Target, an immunity protein from Leuconostoc: MRSAIKWYTGGQERGKAALELLTQLRQQVDGAEYVALQEILASYFKEIKTETGSIPLILSRMNLDISRVMINNHIVLPSDAQKTLKKLTELSQIRYGY

Starting antibody Fv: VH: QVQLQESGPGLVKPSETLSLTCTVSGGSIDSYYKIWGWIRQPPGKGLEWIGSILGILGALYNPSLKSRVTISVDTSKNQFSLKMNSMTAADTAVYYCARLDPYADPDSNRTTGYYIAYWGQGTLVTVSS VL: QSALTQPPSVSGAPGQRVAISCTGSSANIGASDVVHWYQQLPRTAPKLLIYGNNNRPSGVPDRFSGSQSGTSASLVITGLQPEDEADYFCQSYDFSTASGVFGTGTKVTVL

The site was largely helical, centred on the stretch from P56 to I71 and flanked by the H74–L77 loop and the Q82–Q93 segment. Binder residues carry HC (heavy chain) or LC (light chain) and are numbered sequentially along each chain; unprefixed residues are the target's. All structures and binding outcomes were computed, and none was measured experimentally.

Each variant was built on and compared with the template, the best design up to that point. The first template, the starting Fv, could not be placed reliably on the target.

## Variant 1: HC L57F

The HC L57F variant was predicted to keep roughly the template's affinity. An aromatic ring in place of this CDR-H2 leucine left the binding mode unresolved, and the mutation was set aside.

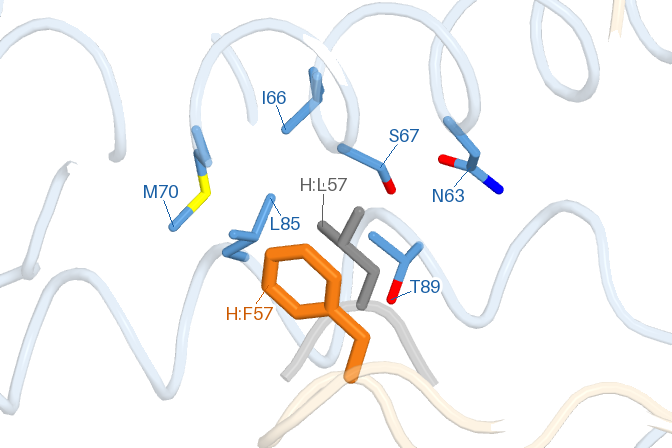
HC L57F near target N63, I66, S67 and L85, with the old side chain gray, the new one orange and target residues blue. Only one of the repeated predictions is pictured each time, with dashes for its possible hydrogen bonds; a bond that most other predictions lack is treated as absent in the text.

## Variant 2: HC Y32N and I35K

The model suggested that HC Y32N with I35K lowered affinity. Both made CDR-H1 more polar, but with neither complex dependably positioned, contacts could not explain the decline.

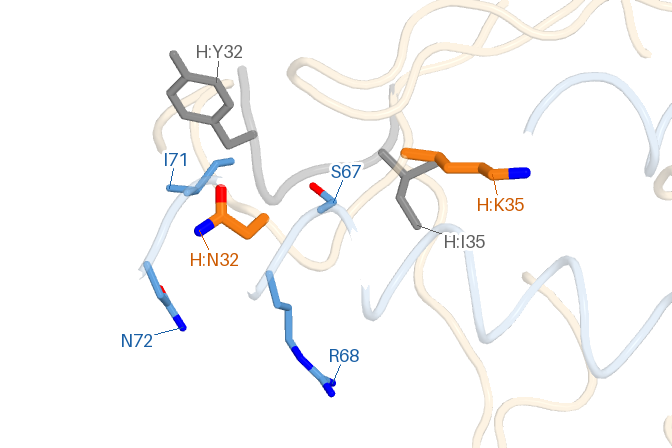
HC Y32N and I35K near target S67, R68, I71 and N72, with the old binder laid onto the new pose.

## Variant 3: HC A104S

At first look, HC A104S seemed neutral for predicted binding. The added hydroxyl in CDR-H3 did not settle the pose, and the starting Fv remained the template.

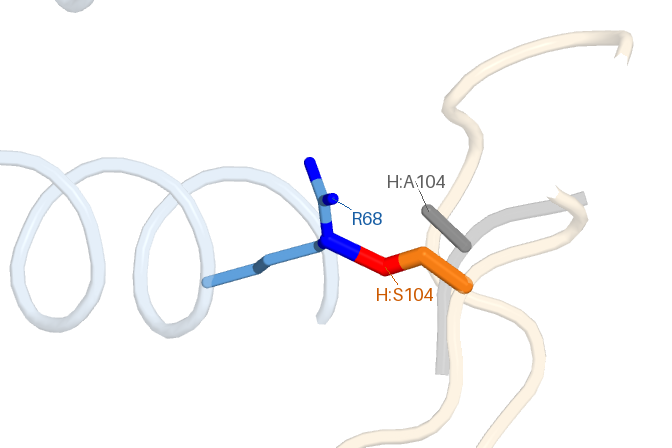
HC A104S beside target R68.

## Variant 4: HC Y114M

The HC Y114M variant was predicted to gain greatly in affinity. A defined complex emerged, with the new CDR-H3 methionine against L64. A flexible, nonpolar chain may have fitted beside this leucine where a rigid phenol could not. This variant became the template.

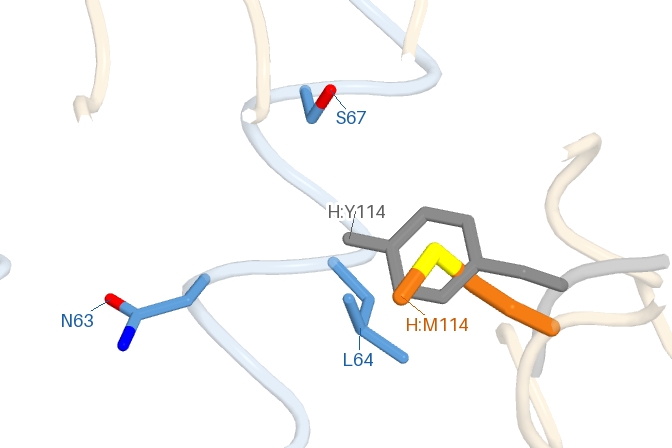
HC Y114M with target N63, L64 and S67.

## Variant 5: LC Y93F

The model put affinity lower after LC Y93F. Either ring at this CDR-L3 position lay against L64, and HC L57 even gained contact with T89. The hydroxyl evidently mattered for a reason the contacts did not reveal, and tyrosine stayed.

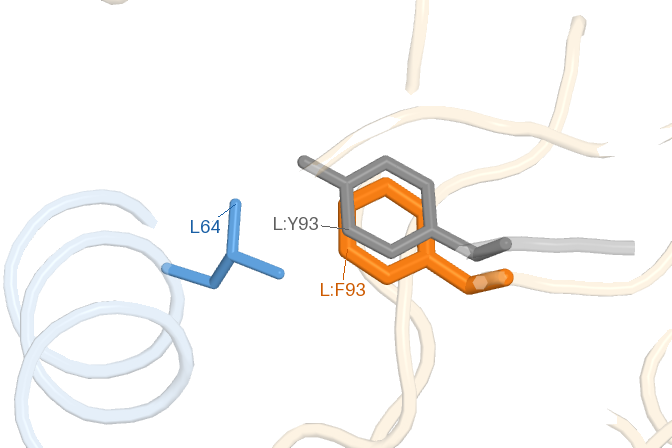
LC Y93F beside target L64.

## Variant 6: HC Y32D and T111S

HC Y32D with T111S appeared to make little difference to predicted binding. Aspartate gave up the tyrosine's packing on V76 and hydrogen bond to Q82, and HC Y33 stopped packing on H74. Serine at HC 111 no longer packed against D65, but retained its backbone hydrogen bond to that residue and its contact with L64. These losses seemed tolerable at this stage, though the pair was not adopted.

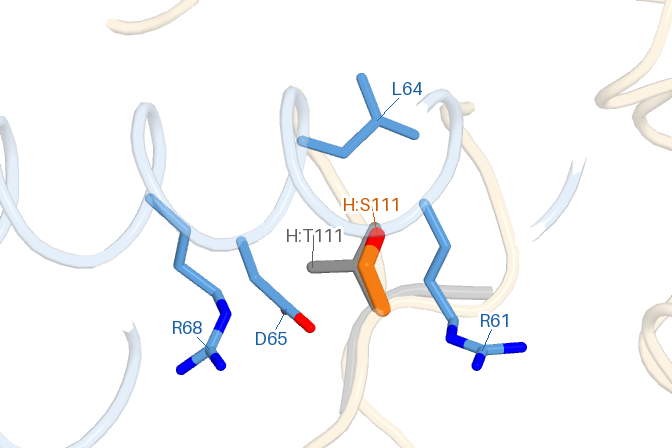
HC T111S with target R61, L64, D65 and R68.

## Variant 7: HC Y33L, A59E and L60E

The variant bearing HC Y33L, A59E and L60E was expected to lose affinity. HC Y33 had packed on H74 and hydrogen-bonded to its backbone, whereas leucine only grazed I71. In CDR-H2, the backbone bond from HC 59 to Q93 survived, but glutamate at HC 60 lost the leucine's packing on Q93. HC R110 also ceased packing on Y44, while HC L57 reached T89. The lost contacts plausibly outweighed that gain, though no single mutation could be blamed.

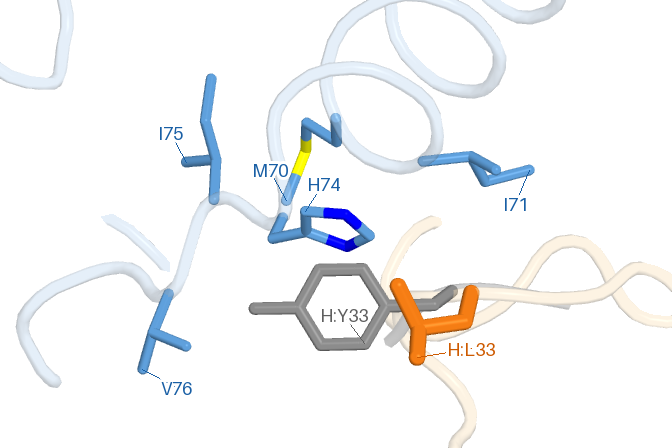
HC Y33L with target M70, I71, H74, I75 and V76.

## Variant 8: HC G113Y

The model indicated that HC G113Y left affinity far lower. The CDR-H3 glycine had just brushed L64; with tyrosine, no reliable complex formed. Probably the ring had no room, or the loop needed glycine's backbone freedom.

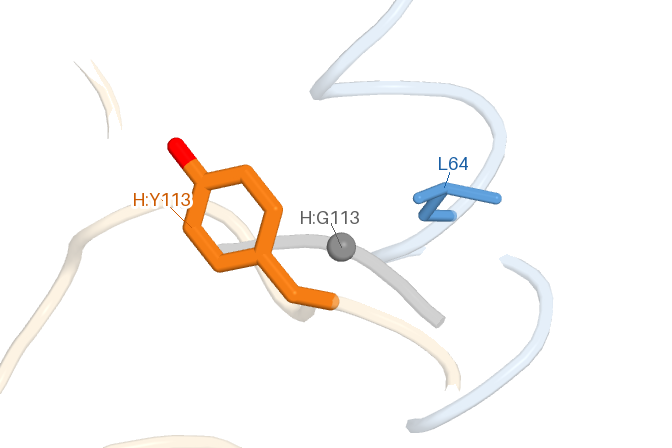
HC G113Y beside target L64, with the variant laid onto the earlier design's pose.

## Variant 9: HC Y33F and R110D

HC Y33F with R110D seemed to hurt predicted binding severely, and the pose became uncertain. Phenylalanine lacked the hydroxyl that could bond to the H74 backbone. HC R110, in CDR-H3, had packed on Y44, hydrogen-bonded to S43 and Y44, and formed a salt bridge with E47, despite lying near the like-charged R61. Aspartate might have been repelled by E47, but the two effects were not separated.

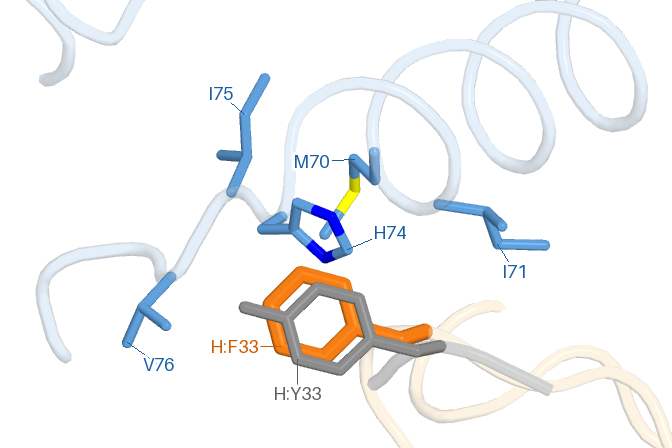
HC Y33F with target M70, I71, H74, I75 and V76.

## Variant 10: LC S96I

The LC S96I variant was predicted to gain affinity. Serine in CDR-L3 had scarcely reached target L57, while isoleucine packed against it, a natural pairing of aliphatic side chains. Across the interface, HC Y32 gained a hydrogen bond to the L77 backbone, and HC Y33 gained one to the I75 backbone along with packing on M70. The whole Fv appeared better seated, and this became the template.

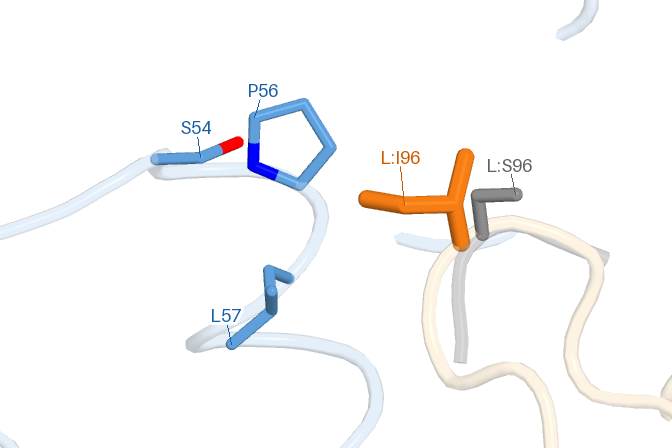
LC S96I with target S54, P56 and L57.

## Variant 11: HC L57N, L60K and T111S

According to the model, HC L57N, L60K and T111S together left affinity much lower. HC L57 had nestled among N63, I66, S67 and L85; asparagine made only a backbone hydrogen bond to Q93. Lysine at HC 60 found no steady partner, and serine at HC 111 kept only the backbone bond to D65, losing the threonine's packing and its bonds to D65 and R68. The pose shifted, and the CDR-H1 tyrosines lost their bonds to I75 and L77. Since HC T111S had been tolerated in an earlier pair, the polar CDR-H2 replacements were the likelier cause.

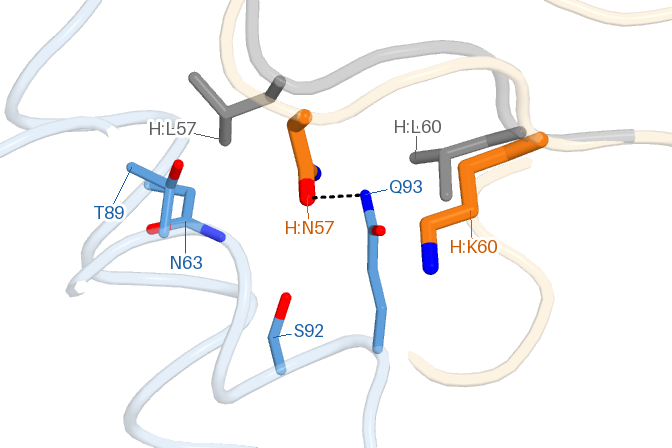
HC L57N and L60K near target N63, T89, S92 and Q93, with the old binder laid onto the new pose.

## Variant 12: HC P102L and R110Y, LC A98S

HC P102L, HC R110Y and LC A98S jointly seemed to help predicted binding. Leucine extended the CDR-H3 proline's contact with R68 to L64 and S67, and LC S98 turned a glancing approach to S60 into a hydrogen bond. Tyrosine at HC 110 surrendered the arginine's contacts, including salt bridges to E47 and D65, but packed on R61, where like charges had previously met. Framework HC K66 lost a bond to the Q93 backbone. The salt bridges were thus dispensable in this combination, which became the template, although credit could not be divided among its mutations.

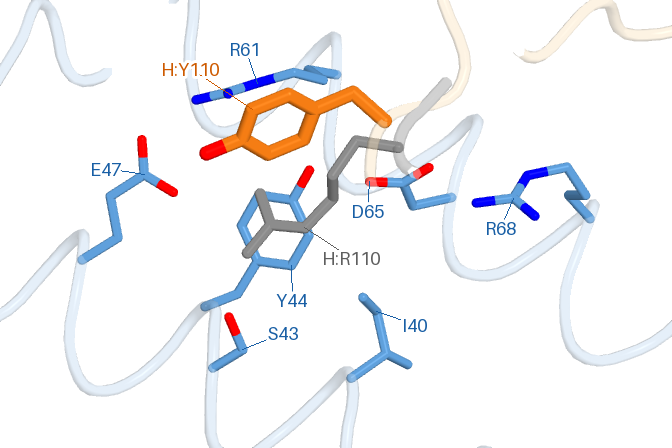
HC R110Y with target Y44, E47, R61, D65 and R68.

## Variant 13: HC L57V, L60N and L102G

The variant with HC L57V, L60N and L102G was predicted to lose much affinity. Three leucines were shortened or made polar, and the complex no longer had a dependable pose. They had covered the I66–L85 patch, Q93, and the helix face from L64 to R68, respectively, so a cumulative loss of packing was a reasonable explanation.

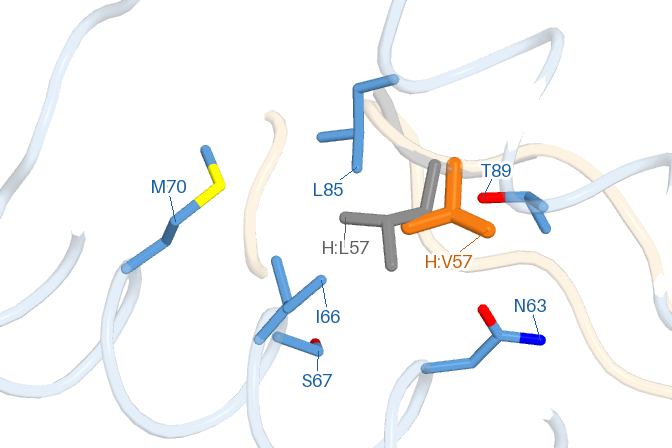
HC L57V near target I66, S67, L85 and T89, with the variant laid onto the earlier design's pose.

## Variant 14: HC Y32D and LC D33N

The model suggested that HC Y32D with LC D33N reduced affinity. The CDR-L1 position made no persistent contact in either form. Aspartate at HC 32 lost V76 and the bond to the L77 backbone, and HC Y33 let go of I75. HC Y32D had been tolerated in variant 6, before these backbone bonds formed, so it may now have had more to disrupt; an indirect effect of LC D33N remained possible.

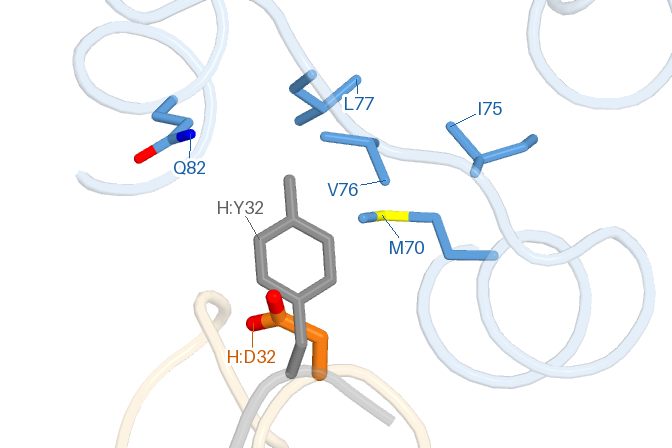
HC Y32D with target M70, I75, V76, L77 and Q82.

## Variant 15: HC A104F

HC A104F looked about neutral for predicted binding. Phenylalanine lay against R68, as alanine had, while HC Y33 lost contact with M70 and CDR-H2 lost backbone bonds to T89 and Q93. The extra bulk brought no net benefit, and alanine stayed.

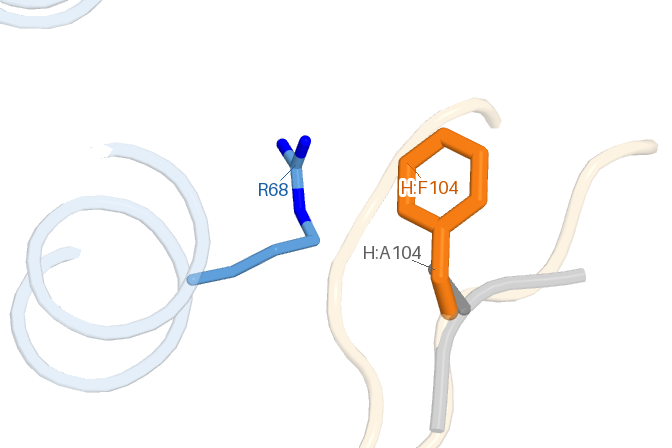
HC A104F beside target R68.

## Variant 16: HC L57M and N109K

The HC L57M and N109K variant was expected to gain affinity. Methionine kept the leucine's packing on N63, I66, S67 and L85 and its backbone bond to T89, while lysine in CDR-H3 only skimmed R68. The new contacts arose elsewhere: HC L60 packed on T89, the LC T97 backbone bonded to Q93, and LC S98 bonded to S92. A more pliable side chain may have let the Fv settle closer, but neither mutation was tested alone. Both were kept.

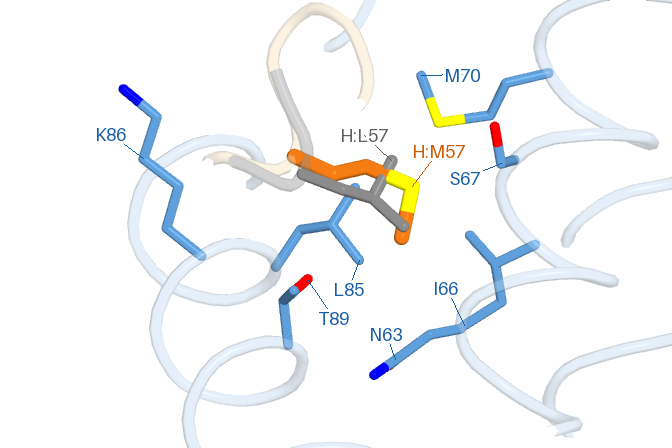
HC L57M with target N63, I66, S67, L85 and T89.

## The resulting design

Variant 16 was the best overall, with a confidently modelled interface and far better predicted binding than the start. It carried HC L57M, P102L, N109K, R110Y and Y114M, and LC S96I and A98S.

Final Fv: VH: QVQLQESGPGLVKPSETLSLTCTVSGGSIDSYYKIWGWIRQPPGKGLEWIGSILGIMGALYNPSLKSRVTISVDTSKNQFSLKMNSMTAADTAVYYCARLDLYADPDSKYTTGMYIAYWGQGTLVTVSS VL: QSALTQPPSVSGAPGQRVAISCTGSSANIGASDVVHWYQQLPRTAPKLLIYGNNNRPSGVPDRFSGSQSGTSASLVITGLQPEDEADYFCQSYDFITSSGVFGTGTKVTVL

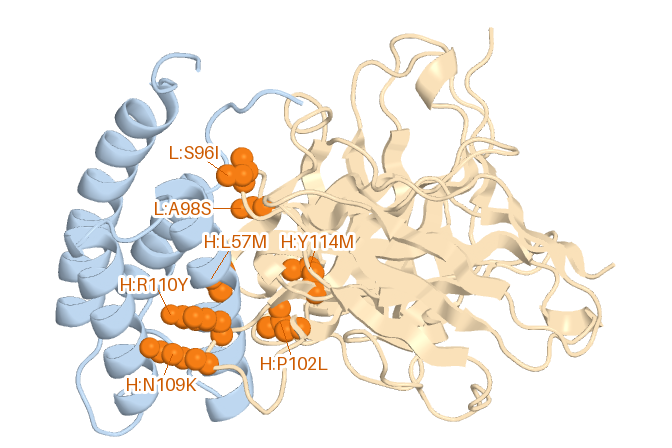
The final complex, with the target pale blue, the binder pale orange and side chains that differ from the start as orange spheres.

## What the target asked of a binder

The predictions favored nonpolar coverage of the central helix, flanked by hydrogen bonds. Around L64, they favored tyrosine at LC 93, glycine at HC 113 and methionine at HC 114, although that methionine made no steady contact in the final model. LC F95 spanned target L57, S60, R61 and L64, and isoleucine suited LC 96 beside target L57. The I66–L85 patch accepted leucine or methionine at HC 57, next to HC I56 on M70, L77 and Q82. Leucines at HC 60 and 102 covered T89 and Q93, and S67 and R68, respectively.

Among the polar contacts, tyrosines at HC 32 and 33 engaged the backbone of the H74–L77 loop, HC T111 bonded to D65 and R68, and LC S98 bonded to S60 and S92. An uncharged aromatic residue at HC 110 was compatible with R61.

The predictions disfavored bulk at HC 113 and removal of the LC Y93 hydroxyl. On the weaker evidence of combined mutations, they also argued against replacing the CDR-H1 tyrosines, placing an acid at HC 110, or putting short or polar side chains at HC 57, 60 and 102.